The target is a glyoxalase/fosfomycin resistance/dioxygenase domain-containing protein from Bacillales: MKVLGYRYVTVSKDNMDMVNFFENTLGIPNSWEQSEDYQGGVFKAGDSWLEFWKTSEGMPEMTMLQVIVDDADEYAEYVKSNGVEVQGPMKEHGEKMYSLTAPNGMPVTIQSSVTMD

The starting binder is a nanobody (VHH): QVQLQESGGGLVQAGGSLRLSCTTSGFIIGKWNMSWFRQAPGEEREFVGAISEKGGSTDYADSVKGRFTISRDNAKNTFYLQMNSLKTEDTAVYYCARIWPIPGRWIPLVWGQGTQVTVSS

The two are predicted to dock like this:
Amino acid sequence: MKVLGYRYVTVSKDNMDMVNFFENTLGIPNSWEQSEDYQGGVFKAGDSWLEFWKTSEGMPEMTMLQVIVDDADEYAEYVKSNGVEVQGPMKEHGEKMYSLTAPNGMPVTIQSSVTMD
Amino acid sequence: QVQLQESGGGLVQAGGSLRLSCTTSGFIIGKWNMSWFRQAPGEEREFVGAISEKGGSTDYADSVKGRFTISRDNAKNTFYLQMNSLKTEDTAVYYCARIWPIPGRWIPLVWGQGTQVTVSS
């Protein structure tokens, strides 16, 4: 049972300021190419990354954390054994994912990059 | 507290139709994209379709395209799945979900309890 990385994901009205700060003040390359539908930035560091998205129609303000692990099923069983409900599993883009809620109300996912079945 | 409640499941013969409802509370549905997922016995949950916050854009899994229609009534905090031309492979527990559309993916963060749909031959 090993954590490989984190994806910290935010959507906020002010996130283009954050994108500018990371890209132009901190000098960290933005991996996201802007589009009409999604304005924001992806800032990668090893197996982890930070995502800053601007609010838009269909993208309300939110903050969440994705926990990237070696085996999502094993990790989900450990979390359940600690008395916390998890939802899933589900498969998306070659990942198996479980979801839960942190004590402060923040959505959290636990996922592994695997070929399922 | 955010809650999602599915209803309208049941037994239906192949070729028949069924309409599922998802009633929501604890959030403003008109600010959120909503999705249907389903889980067949022994399978993981799979995407069925999604609808944008105002209903202007829909997306469907290839397996249901042309047969299923997603709609919403934001005034009633209710979200619908119309299923036509049902097949035995549509048998599953159907879940509604509030989703967060991150570019290139949909992340379902809040789920309903599910409603059973059984399609007999």

The site spans target strands carrying V9, V11, E51, W53, M62, M64, M90, M97 and P107, and loops carrying W32, Y38, E57 to P60, and H93. The binder meets it mainly through CDR3, with further contacts from CDR1, CDR2 and the framework. Numbering is sequential along each chain and follows no antibody scheme. All structures and binding outcomes here are computed, not measured.

Is G104H/R105E, in CDR3, predicted to impair binding to the target? Yes, modelled binding is impaired. In the starting design, the backbone of binder G104 hydrogen-bonds to target H93. Binder R105 lies against H93 too and forms a salt bridge with target E51, although target R7 is close. The variant cannot be placed reliably, but an acid facing E51 and the loss of glycine's flexibility are both plausible costs.

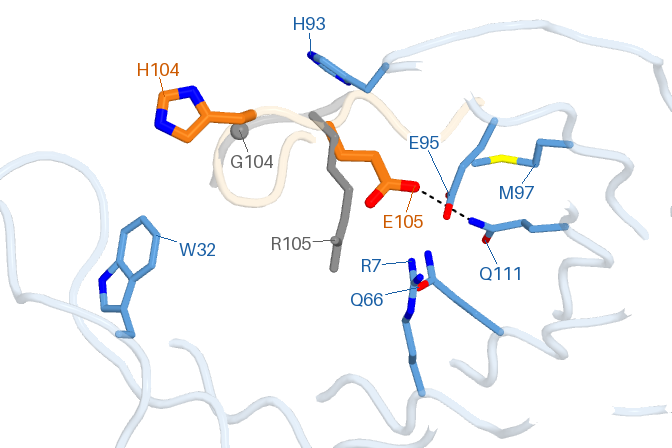
G104H/R105E near target R7, Q66 and H93, with old side chains gray, new ones orange and target residues blue. Here and below, any dashes link polar atoms that lie close in one sampled model; the text follows the consensus of the predictions, so the two can differ.

Would the CDR3 variant I102V/P103N bind less well than the running best, still the starting design? Yes, it is predicted to bind less well. Binder P103 nestles among target W32, Y38 and W53, while binder I102 grazes target V9, E51 and W53. The new contacts are uncertain. Polar asparagine probably suits that aromatic cluster less than proline's ring does, though the shorter valine may share the blame.

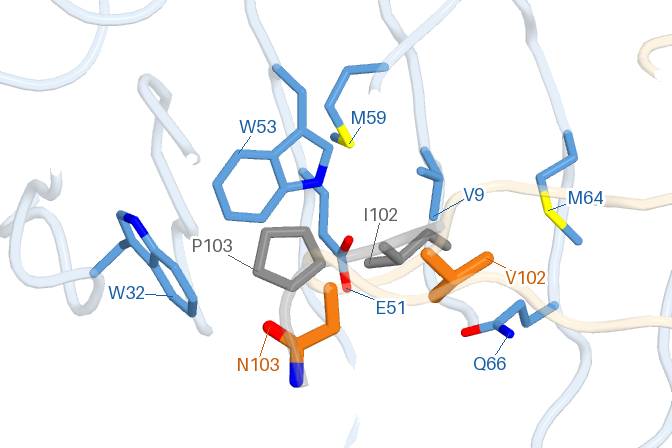
I102V/P103N beside target V9, W32, E51 and W53.

Does W100F/P103W, also in CDR3, strengthen the binder's hold on the target? No, predicted binding gets weaker. Binder W100 covers a largely nonpolar patch of target V9, V11, M62, T63 and M64. Phenylalanine may cover less of it, and tryptophan may crowd the aromatic cluster around binder position 103. No dependable structure emerges to support either idea.

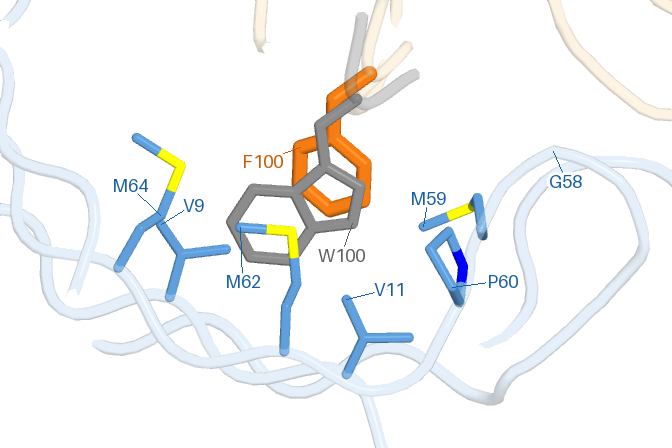
W100F among target V9, V11, M62 and M64.

Does W32D/W106M impair the binder's predicted binding? No, it improves it, and the variant becomes the running best. In CDR1, binder W32 rests on target P60, whereas D32 only skims G58 and P60. In CDR3, binder W106 brushes target E92, and M106 brushes M90 and E92. Framework R45 also gains contact with target Q87. These modest changes do not clearly explain the gain, and neither substitution can be credited alone.

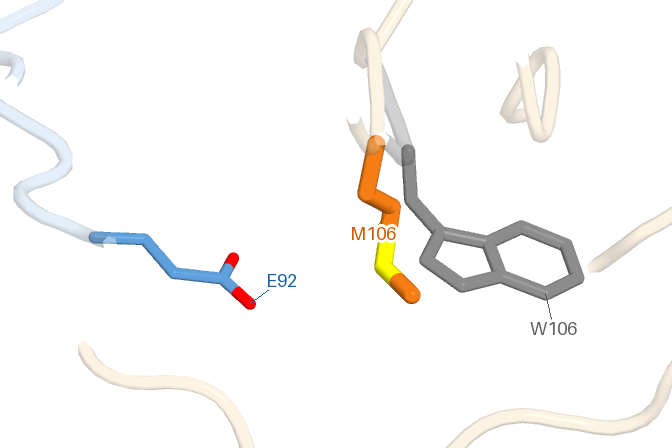
W106M next to target E92.

Would the CDR3 variant I107V/L109P bind less well than the running best? Yes, far less well, by prediction. Binder I107 sits against target M64, and binder L109 against target M62. The variant has no trustworthy placement. Valine shortens the reach toward these methionines, and proline restricts the backbone and removes its amide hydrogen, so either could disturb the fit.

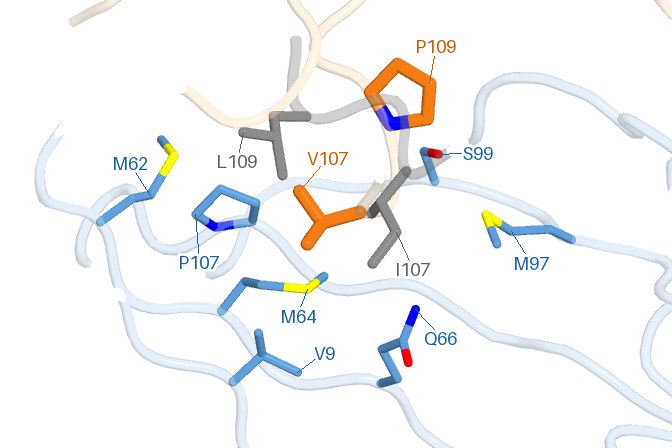
I107V/L109P laid onto the running best's pose, with target M62, M64 and P107.

Does R98M/I107V/L109E, in CDR3, tighten the binder's hold? No, computed binding gets much weaker. Binder R98 has only a glancing contact with target P60, while I107 and L109 meet the target's M64 and M62. Where the replacements would sit is unresolved. Burying glutamate beside methionine is likely to be costly, but I107V appears in both this variant and the previous one and could also matter.

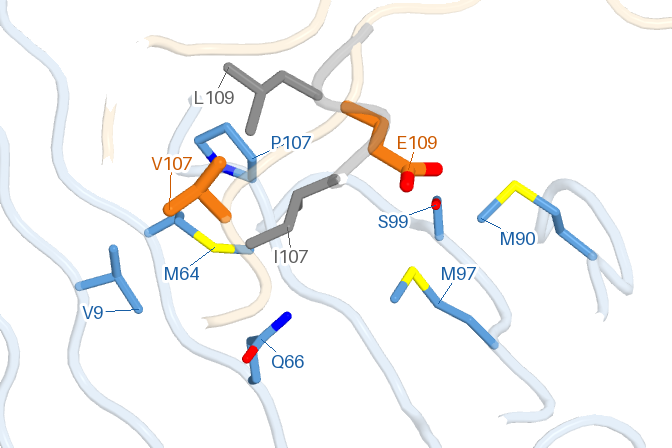
I107V/L109E overlaid on the running best's pose, near target M64, M97 and P107.

Does N33R/I102K impair binding? Yes, binding is predicted to suffer. Binder N33, in CDR1, hydrogen-bonds to the backbone of target G58, and binder I102 leans on target W53 in the running best. Two long, positive side chains might disrupt both the short polar link and the nonpolar contact, although the modelled complex is too uncertain to show this.

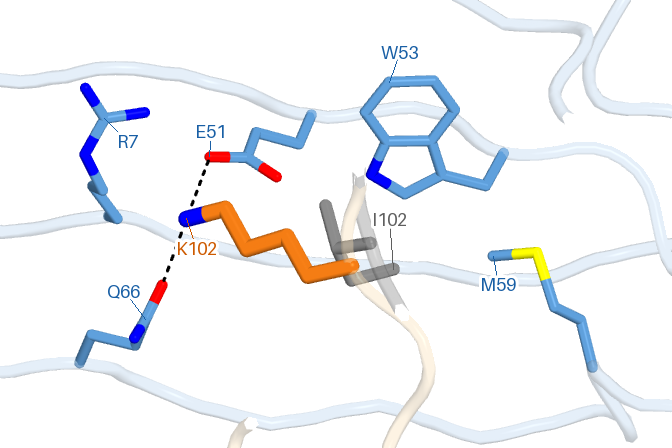
I102K near target R7, E51 and W53.

Would the I102Y variant bind less well than the running best? Yes, it is expected to bind less well. The binder's tyrosine contacts and hydrogen-bonds to target E51 but gives up isoleucine's packing against target W53. Framework E44 also loses contact with target P89. The new hydrogen bond apparently does not repay the lost packing, perhaps because both polar groups must shed water to form it.

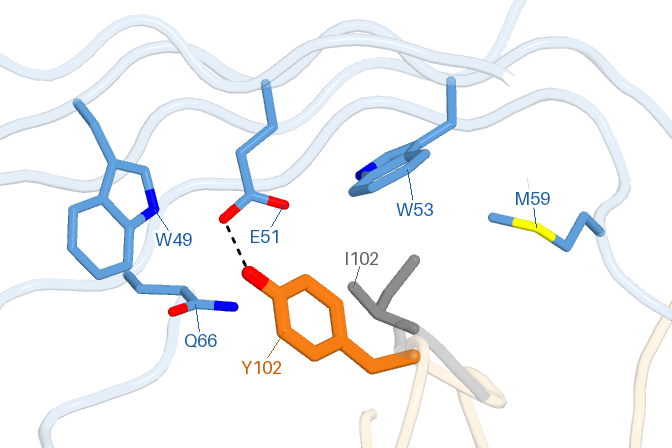
I102Y with target E51, W53 and M59.

Does K31S/P108N/L109W strengthen how the binder holds the target? No, modelled binding gets far weaker. Binder K31, in CDR1, shares a backbone-to-backbone hydrogen bond with target G58, which serine could in principle keep. In CDR3, P108 lies against target M90 and M97, and L109 against M62. The variant's orientation is unclear, but polar asparagine and bulky tryptophan may fit this methionine-rich surface poorly.

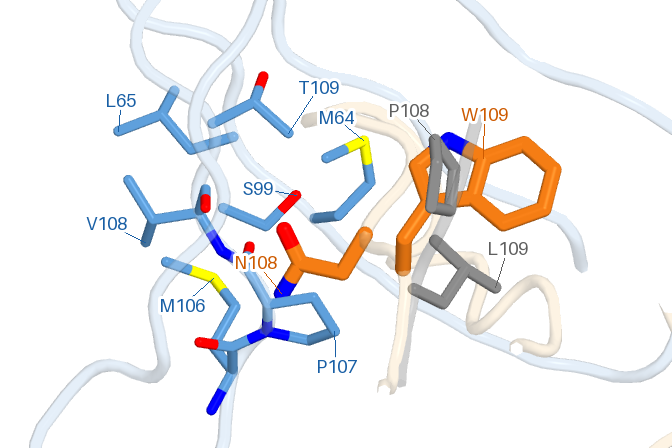
P108N/L109W superimposed on the running best's pose, beside target M64, S99 and P107.

Does P101L/P108A, in CDR3, impair binding? No, predicted binding is left about intact, and the running best stays as it is. The backbone of binder P101 hydrogen-bonds to target Y38, whereas L101 merely grazes G58 and M59. Binder A108 keeps target M90, loses M97 and adds a backbone hydrogen bond to S99. Elsewhere, binder N33 and W111 gain contacts while E44 and R45 lose some, so gains and losses seem to cancel.

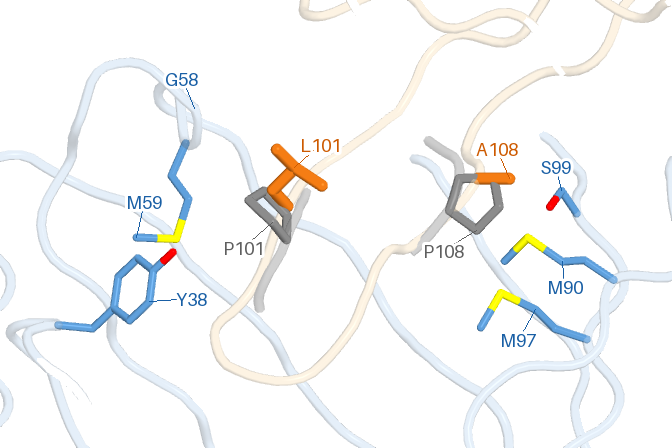
P101L/P108A with target Y38, G58, M90, M97 and S99.

Would the I102P/P108A variant bind less well than the running best? Yes, it is predicted to bind far less well. Binder I102 normally meets target W53, and P108 meets M90 and M97; the new contacts cannot be assigned. Because P108A is tolerated alongside P101L, suspicion falls on I102P, which puts three prolines in a row and may distort CDR3.

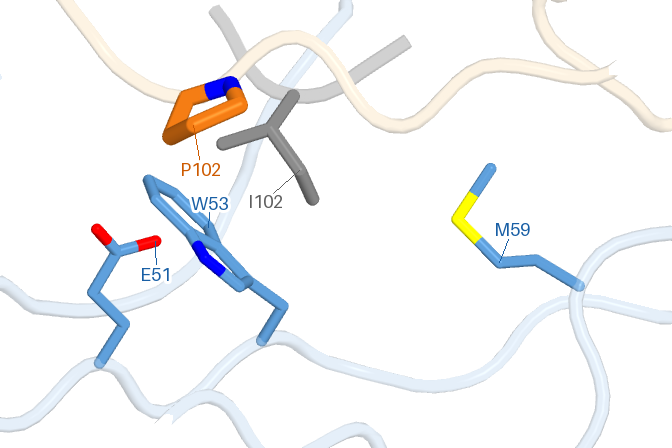
I102P beside target E51, W53 and M59.

Does W100Y/I107L/L109I strengthen the binder's hold? Yes, it strengthens predicted binding, and all three substitutions are carried forward. Binder Y100 keeps tryptophan's contacts with target V11 and M62, trades V9 and M64 for M59 and P60, and hydrogen-bonds to the P60 backbone. Binder L107 stays on target M64, while position 109 shifts from target M62 to P107. Keeping nonpolar coverage while adding a polar link may help, but the individual contributions are not separated.

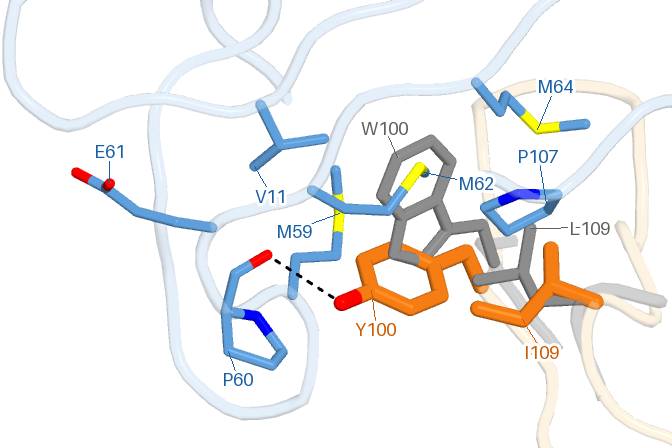
W100Y/L109I among target V11, M59, P60, M62 and P107.

Does K31T/Y100K impair binding? Yes, severely, according to the prediction. Binder K31 now makes only slight contact with target G58, whereas Y100 is surrounded by target V11, M59, P60 and M62. No reliable arrangement is found for the variant. Exchanging the ring for a charge in those nonpolar surroundings is the likelier cause.

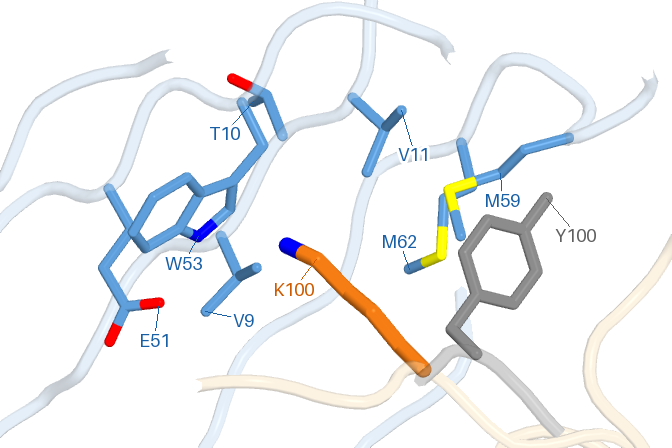
Y100K near target V9, V11, M59 and M62.

Would Y100D alone bind less well than the running best? Yes, its computed binding is far weaker. Aspartate's contacts are undetermined, but it is short and charged, and probably replaces neither tyrosine's packing nor its reach to the target P60 backbone. This single substitution shows that binder position 100 matters in its own right.

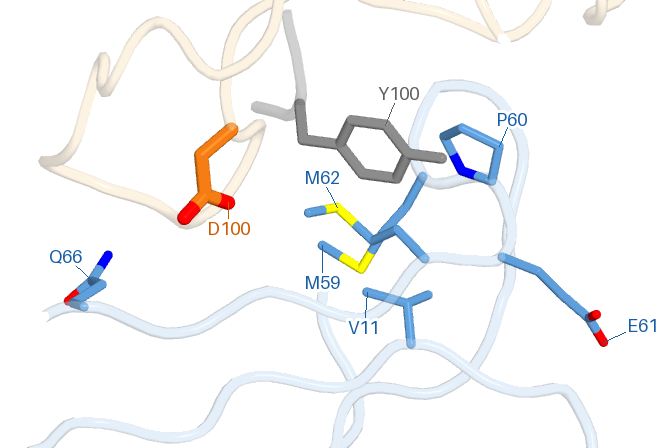
Y100D with target V11, M59, P60 and M62.

Does R98S strengthen the binder's hold? No, predicted binding stays roughly where it was, and the substitution is not kept. Binder R98 just reaches target P60, and serine makes no lasting contact. Hydrogen bonds from binder N33 to target G58 and from binder P101 to target Y38 also disappear, suggesting that neither is essential here.

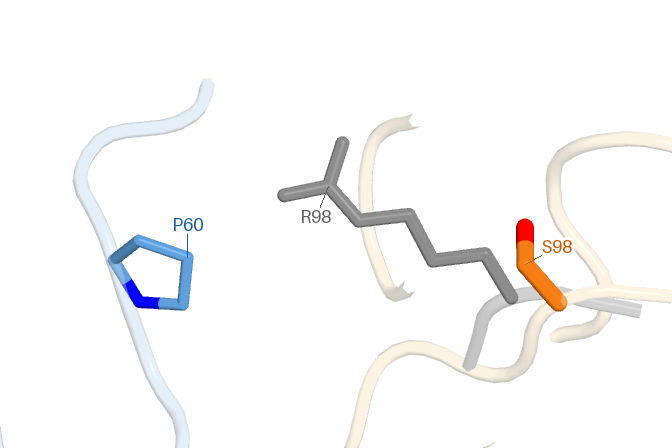
R98S next to target P60.

Does E53S/K54N, in CDR2, impair binding? No, it improves modelled binding and gives a new running best. Binder E53 presses against target E57 and G58, bringing two negative charges together, while S53 touches them only lightly. Binder K54 has a faint contact with E57 that N54 lacks. Relief of charge repulsion plausibly outweighs the loss of binder N33's hydrogen bond to target G58, though E53S is not tested alone.

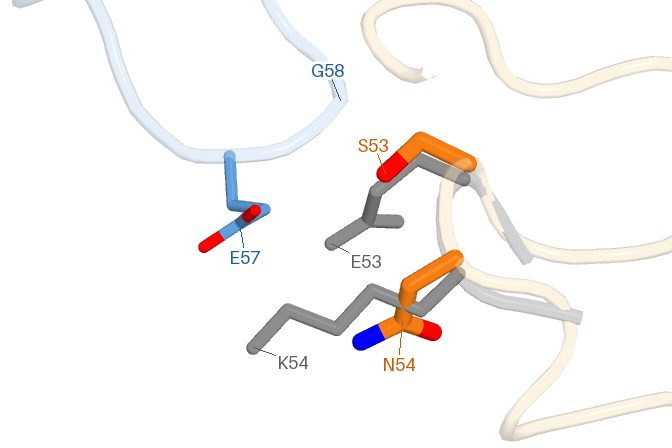
E53S/K54N beside target E57 and G58.

Would the I109L variant bind less well than the running best? No, it is predicted to bind better, and it is kept. Binder I109 rests on target P107, whereas leucine, the starting residue, spans M62, M64 and P107. Binder N33 regains its hydrogen bond and I102 picks up target V9, while F37 loses target M90 and Y100 loses V11 and M59. Leucine branches farther from the backbone, which seems to suit this patch. The earlier gain from W100Y/I107L/L109I may therefore have come despite L109I.

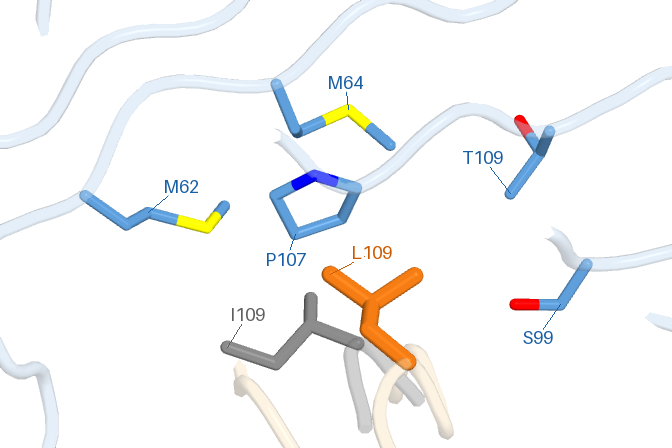
I109L among target M62, M64 and P107.

Does Y100I/I102V/L107R strengthen the binder's hold? No, predicted binding gets far weaker. In the running best, binder Y100 meets target P60 and M62, I102 meets V9, W53 and M62, and L107 meets M64 and E92. The variant cannot be positioned with confidence. Two smaller side chains and a charge beside target M64 probably erode the nonpolar centre of the interface, even with acidic E92 nearby.

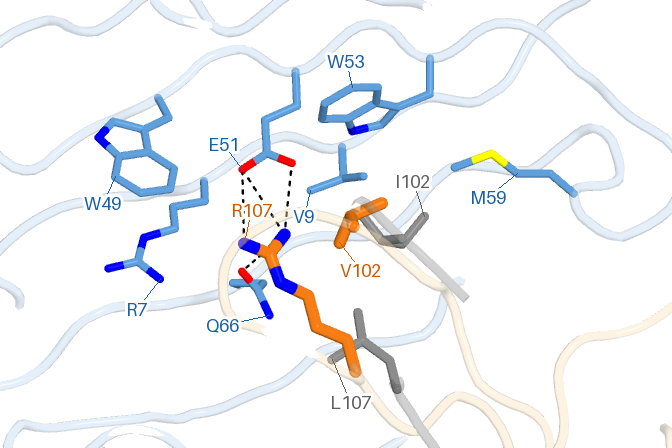
I102V/L107R near target R7, V9, E51 and W53.

The best design overall carries W32D/E53S/K54N/W100Y/W106M/I107L and is predicted to bind far better than the start, with moderate confidence in its modelled interface. Its sequence is: QVQLQESGGGLVQAGGSLRLSCTTSGFIIGKDNMSWFRQAPGEEREFVGAISSNGGSTDYADSVKGRFTISRDNAKNTFYLQMNSLKTEDTAVYYCARIYPIPGRMLPLVWGQGTQVTVSS

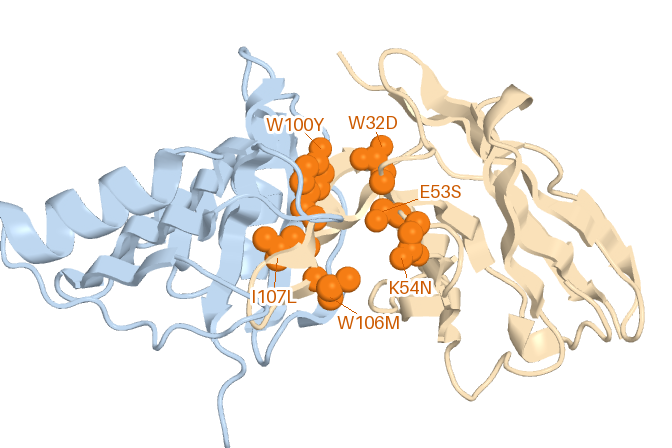
The whole final complex, with the target pale blue, the binder pale orange and side chains that differ from the start as orange spheres.

Against this target, the predictions favor a largely nonpolar CDR3 fitted to the methionine-rich strands and neighbouring aromatics. On the binder, that means tyrosine or a similar ring at 100, isoleucine at 102, a compact proline at 103 and leucines at 107 and 109. Position 108 carries proline, with alanine tolerated in one pairing. Single substitutions support the choices at 100, 102 and 109, while the others rest on combined changes.

Around this centre, the favored binder keeps G104 by target H93, R105 paired with target E51, and framework Q39, E44, R45 and W111 along target Q87 to K91. A small neutral residue at binder 53 appears to suit target E57, and tryptophan is unnecessary at binder 32 and 106. The predictions argue against charges at binder 100, 102, 107 or 109, proline or large aromatics at 102 or 109, and acids facing target E51 or E57.